Engineer: The target is a DUF2384 domain-containing protein from Vibrio.

Target sequence: MDKTKQNATELLTQWGASAAQIESIFHLDSDDSLQTRVNLLFSISDCLHLLYRDENTRNRYMLAKNNGPYFEGRKPLEIIASGKMEDLTEVHARIRMMVCI

Starting nanobody: QVQLVESGGGLVQAGGSLRLACIASGRTSGIYAMAWFRQAPGKEREFVAAIILSSGTAYYGESVKGRFTISRDNAKNTVYLQMNRLKPEDTAVYFCAAQEKRLYVLEDDVFYDFWGQGTQVTVSS

In silico complex, binder last:
């Protein structure tokens, strides 16, 4: 699959992101690149494929309240919708850690 | 394989109390969390309460917070739901569910691996 903004937008839509959230997630600042955000989103998707066989479960994970460390009852999708690279990076790291345990 | 069996349902008048129990059997050592969900006729299944078995930390749906208490007895592989100040809108089939994966999503039914058959709770006015 090509790691493009268009394909990442489709991924976010599958996770239940609104148009406003998608626009916020692709907000660029002086430190960031679009491709870095796209790569992180697809890496989250890859982690979810390792955690859940069922597509419906995978697509609901980012929209579900997460009571783990760092998340503390927040929805991962709402955290990354801040548009901050640090939030996307931390959500990615936390989900990736779940694959390793 | 885990099997879950609910008990304690029945008919009760509004303002009354009931205590549900869910007994887990089989390979129970891998269970991370247990929960109660409920479903009234014609409605979506609704989260009621969950408990992390190792810590006893409990989570509640907004409609039951302050009235229902979830607890566990790990020695008996049993989780309880104490339901106080029952209202007619609490009428539903109550399902026990168990989750093996430690992925911290407790309030969404798709993340639960094992399910009981359900027990009917009817609250009359």
């Amino acid at each position: 699959m090509d790691k493009t903004k268009q394909n990442a937008t489709e991924l976010l839509t599958q996770w239940g992101a609104s148009a406003a959230q998608i626009e916020s997630i692709f907000h660029l600042d002086s430190d960031d690149s679009l491709q870095t955000r796209v790569n992180l989103l697809f890496s989250i998707s890859d982690c979810l494929h390792l955690l859940y066989r069922d597509e419906n479960t995978r697509n609901r994970y980012m929209l579900a309240k997460n009571n783990g460390p760092y998340f503390e009852g927040r929805k991962p999708l709402e955290i990354i919708a801040s548009g901050k690279m640090e939030d996307l990076t931390e959500v990615h790291a936390r989900i990736r850690m779940m694959v390793c345990i | 394989q885990v099997q879950l069996v609910e008990s304690g349902g029945g008919l009760v008048q509004a303002g009354g109390s009931l205590r549900l129990a869910c007994i887990a059997s089989g390979r129970t050592s891998g269970i991370y969390a247990m929960a109660w969900f409920r479903q009234a006729p014609g409605k979506e299944r609704e989260f009621v309460a969950a408990i992390i078995l190792s810590s006893g930390t409990a989570y509640y749906g907004e409609s039951v917070k302050g009235r229902f208490t979830i607890s566990r007895d790990n020695a008996k592989n049993t989780v309880y739901l104490q339901m106080n100040r029952l209202k007619p809108e609490d009428t539903a089939v109550y399902f026990c569910a168990a989750q093996e994966k430690r992925l911290y999503v407790l309030e969404d039914d798709v993340f639960y691996d094992f399910w009981g058959q359900g027990t009917q709770v009817t609250v009359s006015s």

Analyst: All structures and binding effects here come from computational prediction, not from laboratory measurement.

Engineer: Numbering each chain sequentially, the first round makes p.Tyr104Val and p.Phe111Trp in the binder's CDR3 loop. Tyr104 shares a backbone hydrogen bond with target Asn67 and lies against Asn67, Gly68, Pro69 and Met98. Phe111 rests on target Tyr52, Thr57, Arg60 and Tyr61. What happens?

Analyst: The pair is predicted to be severely damaging, so the starting design stays. No reliable binding pose emerges. Valine may be too short and tryptophan too bulky, but their effects cannot be separated.

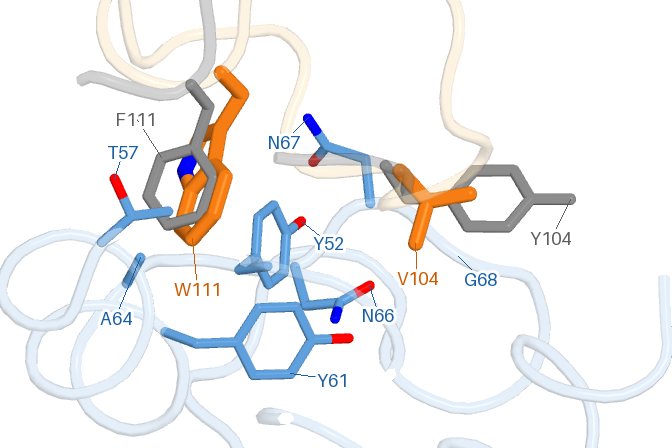
Binder p.Tyr104Val and p.Phe111Trp, with old side chains gray, new ones orange, and target residues including Tyr52, Tyr61 and Asn67 blue. Throughout, dashed lines are the polar contacts of just the one model drawn; some don't hold up in repeat predictions, and the text doesn't count them.

Engineer: What about p.Leu103Gln with p.Val110Thr? Binder Leu103 touches target Leu51, Tyr52 and Met98, and its backbone hydrogen-bonds to Tyr61. Val110 leans on target Arg60.

Analyst: This variant is predicted to bind better and becomes the best design so far, carrying both substitutions forward. Gln103 trades leucine's contacts for a hydrogen bond to target Tyr52, while Thr110 stays against Arg60. Polar groups may suit these neighbours, though this round cannot credit either substitution alone.

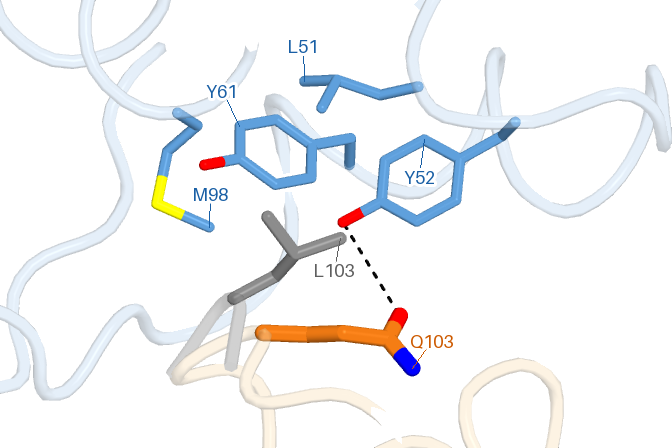
Binder p.Leu103Gln beside target Leu51, Tyr52, Tyr61 and Met98.

Engineer: Next come p.Asp108Ala and p.Phe111Ser. Binder Asp108 forms a salt bridge with target Arg60, and Phe111 now sits against target Tyr52, Thr57 and Tyr61.

Analyst: The result is expected to be a far weaker binder, and neither substitution is kept. Its placement on the target is uncertain. Removing a charge and an aromatic ring together plausibly takes away two supports.

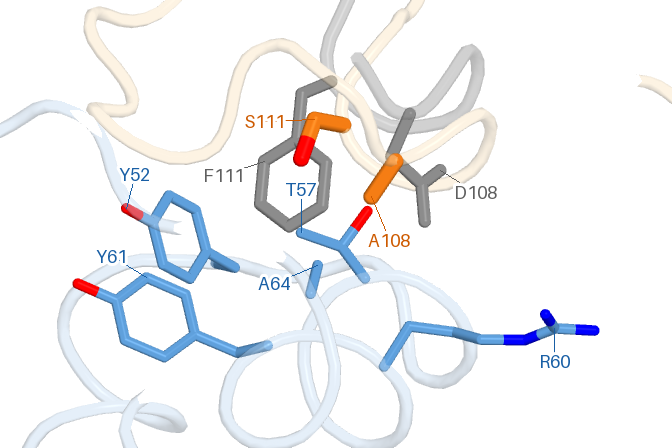
Binder p.Asp108Ala and p.Phe111Ser with target Tyr52, Thr57, Arg60 and Tyr61.

Engineer: Binder Arg102 only grazes target Met98 and Ile101. How does p.Arg102Asn fare?

Analyst: It is predicted to be tolerated, with no clear change, so Arg102 stays. Asn102 just brushes Met98. Elsewhere, the backbone of binder Tyr104 gains a hydrogen bond to target Asn67, while Gln103 loses its bond to target Tyr52. These shifts may offset each other.

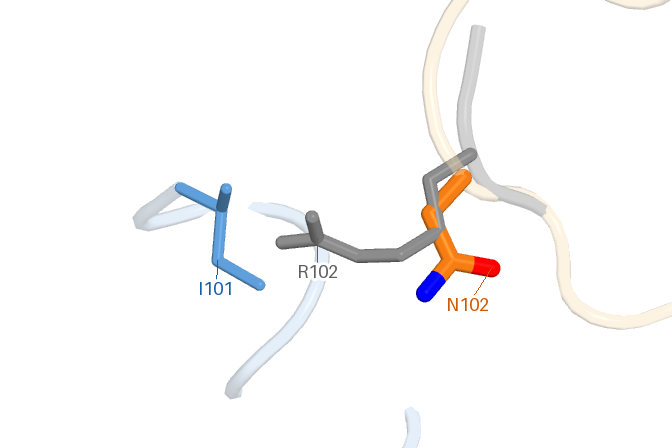
Binder p.Arg102Asn near target Ile101.

Engineer: And p.Asp109Tyr with p.Phe111Lys? Binder Asp109 also has a salt bridge to target Arg60, while Phe111 contacts target Tyr52, Thr57 and Tyr61.

Analyst: Predicted binding is much worse, and both are dropped. There is no dependable pose to inspect. The pair removes a negative charge near Arg60 and replaces a nonpolar ring with a positive side chain, and either could be costly.

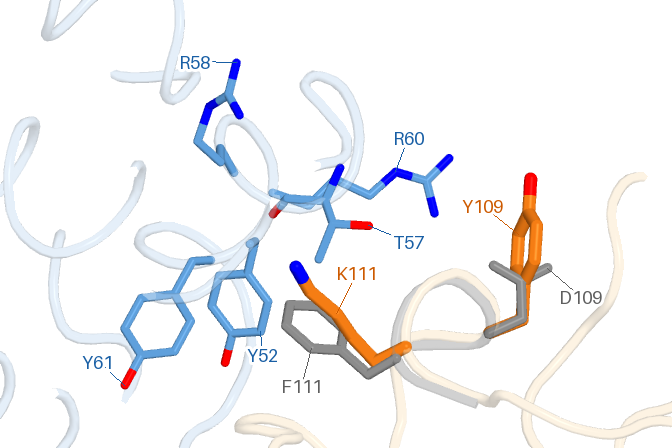
Binder p.Asp109Tyr and p.Phe111Lys, overlaid on the earlier pose, with target Tyr52, Arg60 and Tyr61.

Engineer: Consider p.Tyr59Lys and p.Val105Thr. Tyr59, in the binder's CDR2, touches target Asn67, and Val105 nestles against target Tyr61 and Ala64.

Analyst: Together they are predicted to be highly damaging and are not retained. The complex cannot be modelled with confidence. Lysine lacks tyrosine's flat face, and threonine puts a hydroxyl into a probably nonpolar contact, but which matters more is unresolved.

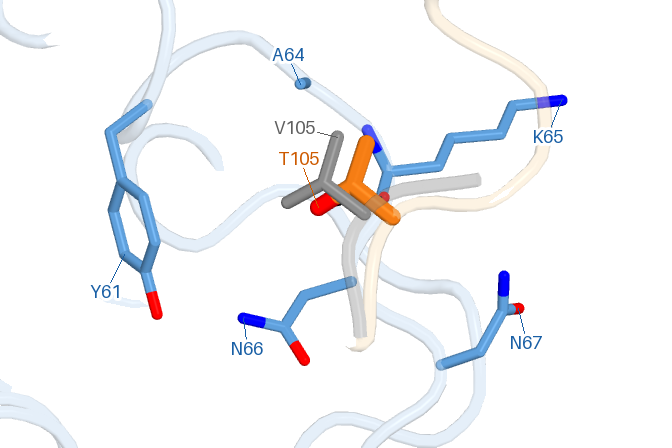
Binder p.Val105Thr with target Tyr61, Ala64, Lys65, Asn66 and Asn67.

Engineer: What follows from p.Tyr104Arg plus p.Phe111Ile? Binder Tyr104 covers the target's Asn67 to Pro69 loop and Met98, and Phe111 meets target Tyr52, Thr57 and Tyr61.

Analyst: A much weaker binder is expected, so both aromatic residues remain. No trustworthy arrangement is found. Perhaps neither a flexible cation nor a branched aliphatic group can replace a ring here, although one substitution could account for the whole loss.

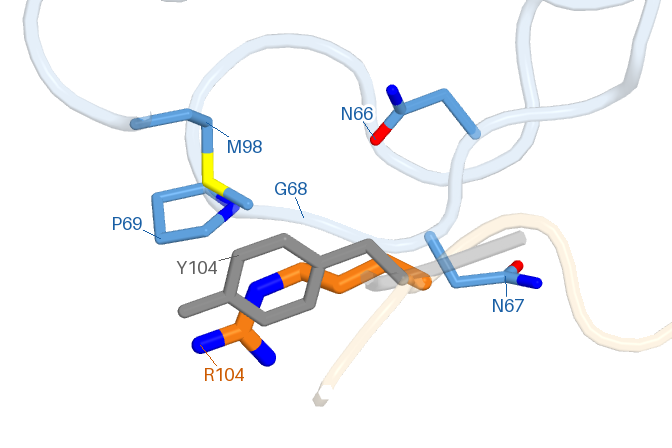
Binder p.Tyr104Arg, overlaid on the earlier pose, with target Asn67, Gly68, Pro69 and Met98.

Engineer: Then what does p.Phe111Ile do alone, at that same patch of target Tyr52, Thr57 and Tyr61?

Analyst: It is predicted to bind far worse, and Phe111 stays. Again the pose is unreliable, so this substitution is enough to unsettle the modelled interface. Since isoleucine is also hydrophobic, the site seems to need phenylalanine's shape, probably a flat ring to lie against the two target tyrosines.

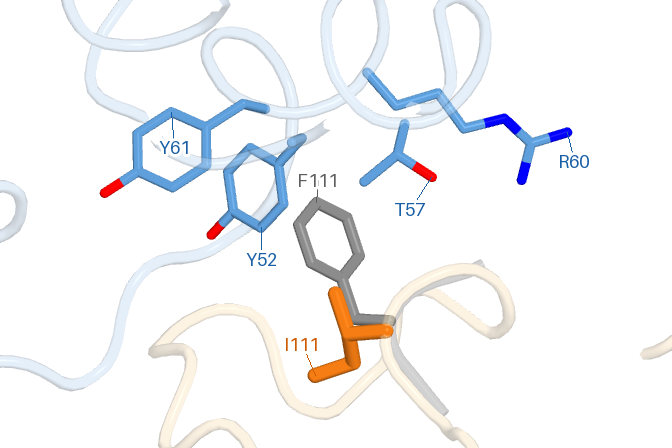
Binder p.Phe111Ile, overlaid on the earlier pose, with target Tyr52, Thr57, Arg60 and Tyr61.

Engineer: How about p.Asp108Asn, where the binder's aspartate pairs with target Arg60?

Analyst: That is predicted to be damaging and is not adopted. Asn108 makes only glancing contact with Arg60, and the salt bridge is gone. Asparagine is nearly the same size as aspartate but neutral, which points to the negative charge as the useful feature.

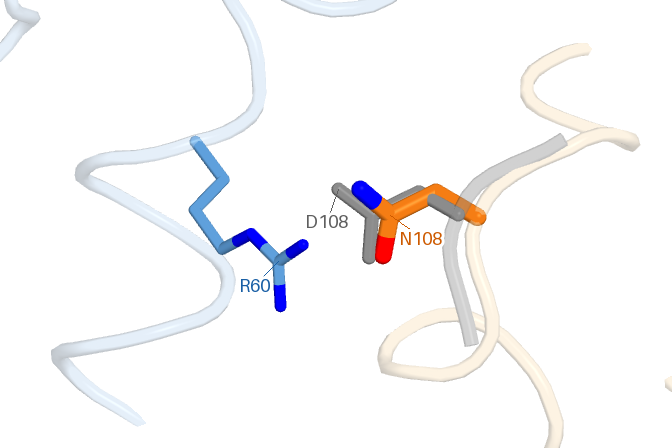
Binder p.Asp108Asn beside target Arg60.

Engineer: With p.Gln103Leu, the binder's original leucine replaces the glutamine that hydrogen-bonds to target Tyr52. What is the effect?

Analyst: The reversion is predicted to bind worse, so Gln103 is kept. Leucine recovers its contacts with target Leu51, Tyr52 and Met98 and its backbone bond to Tyr61, but binder Asp109 loses its salt bridge to target Arg60. With Thr110 present, glutamine is favored despite touching less, possibly through its hydrogen bond or the way it positions the loop.

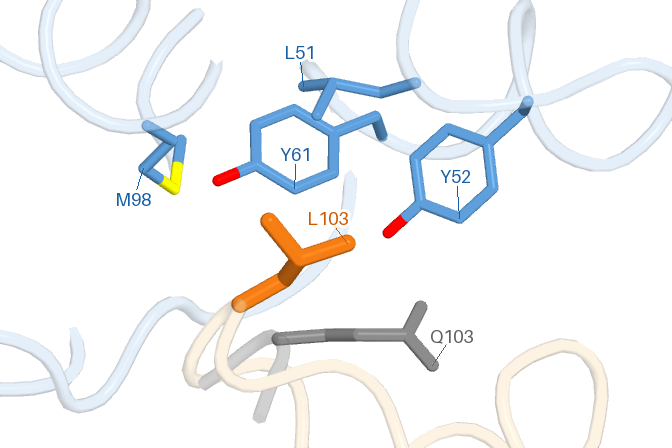
Binder p.Gln103Leu among target Leu51, Tyr52, Tyr61 and Met98.

Engineer: Binder Thr110 lies against target Arg60. What comes of p.Thr110Tyr?

Analyst: It is predicted to be advantageous, and Tyr110 joins Gln103 in the best design so far. The tyrosine keeps the Arg60 contact and reaches target Asn56 too, although binder Asp109 loses its salt bridge to Arg60. Broader coverage of this helical surface may outweigh that loss.

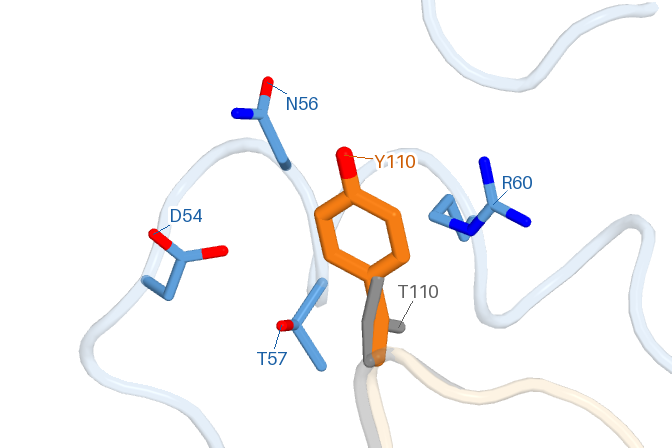
Binder p.Thr110Tyr with target Asp54, Asn56, Thr57 and Arg60.

Engineer: In that design, binder Phe111 touches target Tyr52, Thr57, Arg60 and Tyr61. What does p.Phe111Tyr do?

Analyst: This variant is expected to be a weaker binder, leaving Phe111 in place. Tyr111 still rests on Tyr52, Thr57 and Tyr61 and adds hydrogen bonds to the backbones of Thr57 and Tyr61, but no longer lies against Arg60. The new bonds may not repay the cost of stripping water from the hydroxyl and making room for it.

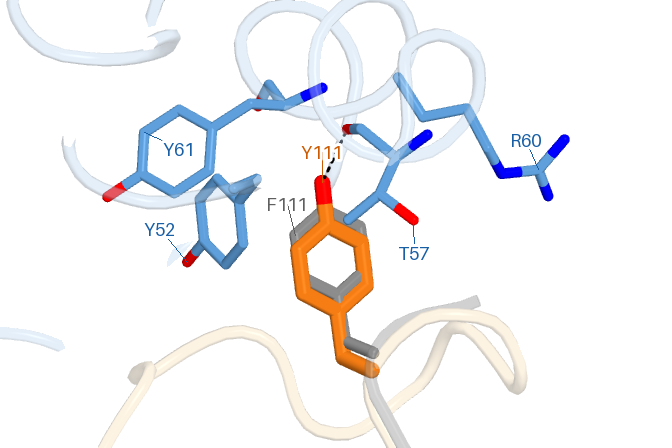
Binder p.Phe111Tyr among target Tyr52, Thr57, Arg60 and Tyr61.

Engineer: Now take p.Tyr104Gln and p.Glu107Tyr. Binder Tyr104 spans target Asn67, Gly68, Pro69 and Met98, and Glu107 has a salt bridge with target Lys65.

Analyst: The combination is predicted to bind worse and is set aside. Gln104 preserves the backbone bond to Asn67 but packs only against Gly68. Tyr107 touches Lys65 and Asn67 and hydrogen-bonds to the latter. Those additions apparently fail to make up for reduced packing at 104, the missing salt bridge, or both.

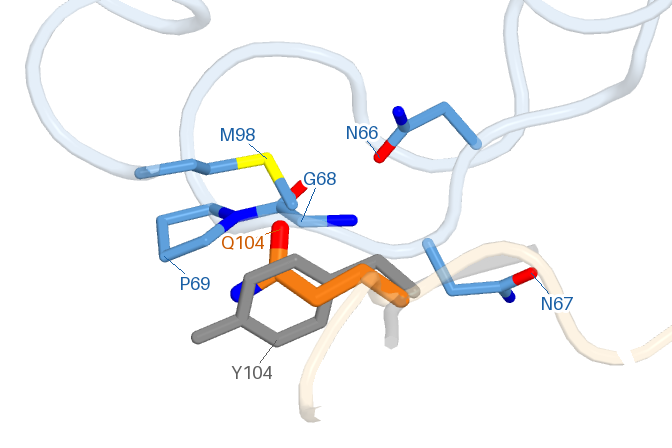
Binder p.Tyr104Gln with target Asn67, Gly68, Pro69 and Met98.

Engineer: What about p.Tyr104Thr with p.Asp108Gly? These replace the binder's ring on that same target loop and its charged partner for target Arg60.

Analyst: They are predicted to be very damaging, and neither carries forward. Thr104 only skims the loop and target Tyr61 and Met98, while Gly108 hardly reaches target Ala64. Binder Val105 leaves Tyr61 and Ala64 and takes over the backbone bond to target Asn67, and binder Leu106 gains contacts with target Tyr61 and Asn66. This suggests that CDR3 slips along the surface when both side chains are replaced.

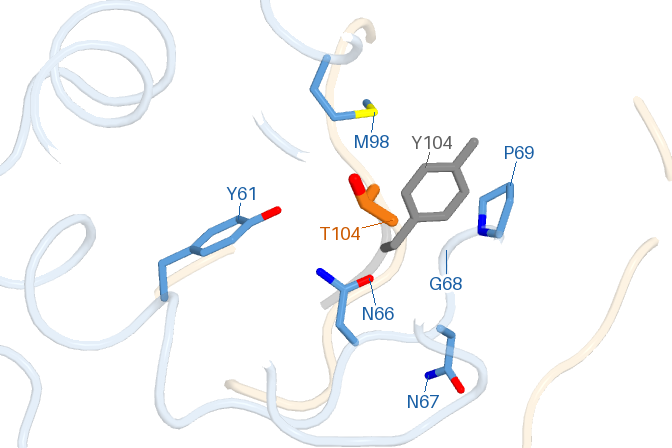
Binder p.Tyr104Thr with target Tyr61, Asn66, Asn67, Gly68 and Met98.

Engineer: Back in CDR2, binder Tyr59 rests on target Asn67. How does p.Tyr59Phe compare?

Analyst: Predicted binding is essentially unchanged, and the best design so far keeps Tyr59. Phe59 makes the same contact, so the hydroxyl looks dispensable.

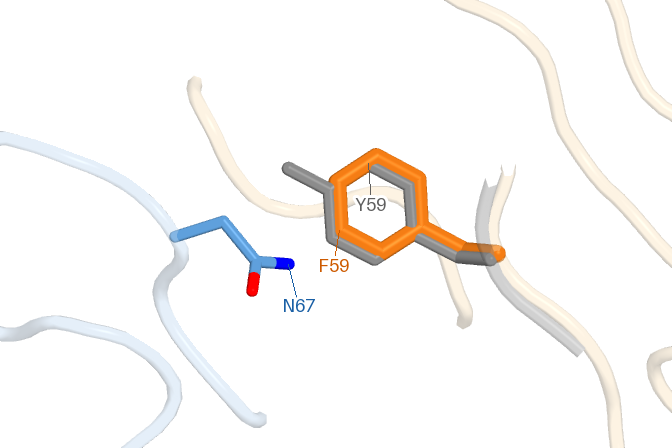
Binder p.Tyr59Phe beside target Asn67.

Engineer: And p.Arg102Gly, at the binder arginine that lightly touches target Met98 and Ile101?

Analyst: A weaker binder is expected, so arginine remains. Gly102 has no consistent target contact, binder Tyr104 loses target Met98, and binder Val105 loses target Ala64. Because asparagine is tolerated here in an earlier design, glycine's extra backbone flexibility is a likelier cause than the missing charge.

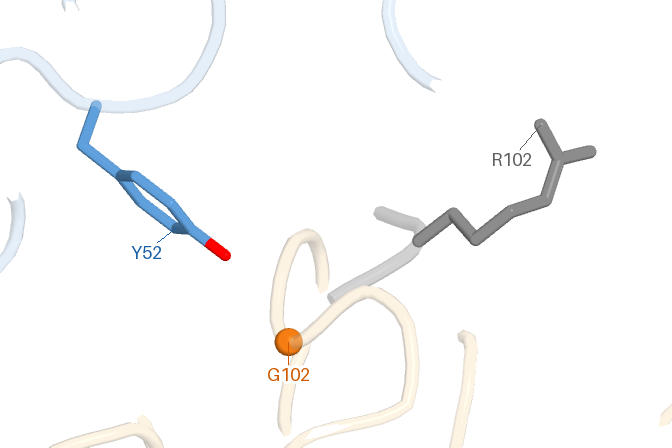
Binder p.Arg102Gly, with the old binder overlaid on the new pose, near target Tyr52.

Engineer: What happens with p.Tyr104Ile and p.Leu106Tyr? Both original binder residues touch target Asn67, and Tyr104 also meets Gly68, Pro69 and Met98.

Analyst: The pair is predicted to bind far worse and is discarded. Without a credible pose, contacts cannot explain the loss. It fits the other rounds that replace Tyr104, but the larger residue at 106 could also contribute.

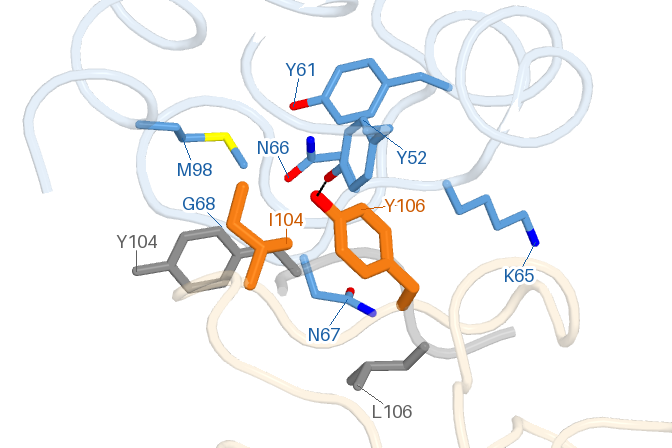
Binder p.Tyr104Ile and p.Leu106Tyr with target Tyr61, Asn67, Gly68 and Met98.

Engineer: Which design is best overall?

Analyst: The one carrying p.Leu103Gln and p.Val110Tyr relative to the start. It is expected to be a far stronger binder than the starting nanobody, and its interface is predicted with confidence.

Final sequence: QVQLVESGGGLVQAGGSLRLACIASGRTSGIYAMAWFRQAPGKEREFVAAIILSSGTAYYGESVKGRFTISRDNAKNTVYLQMNRLKPEDTAVYFCAAQEKRQYVLEDDYFYDFWGQGTQVTVSS

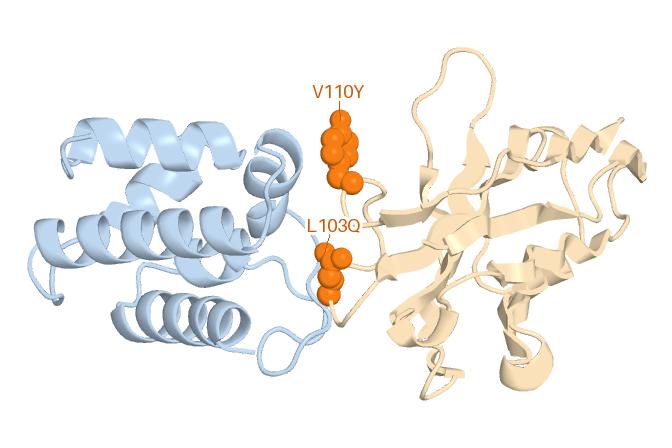
The whole final complex, with the target pale blue, the binder pale orange and side chains that differ from the start as orange spheres.

Engineer: What does this target want from a binder?

Analyst: The predictions favor a CDR3 that covers two patches. Around target Tyr52 and the helical Asn56, Thr57, Arg60 and Tyr61, they favor phenylalanine at binder position 111, a broad tyrosine at 110 and a negative charge at 108 facing Arg60. Glutamine is preferred to leucine at 103, although its bond to Tyr52 is not among the final contacts.

Along the target loop from Ala64 to Pro69, they favor keeping binder Tyr104 with its backbone bond, nonpolar Val105 and Leu106, and Glu107 opposite target Lys65. That evidence is less direct, because these positions change only in paired substitutions. At binder position 59, either tyrosine or phenylalanine suits target Asn67.

The predictions argue against neutralizing Asp108, placing glycine at 102, or replacing Phe111, even with a tyrosine that adds hydrogen bonds.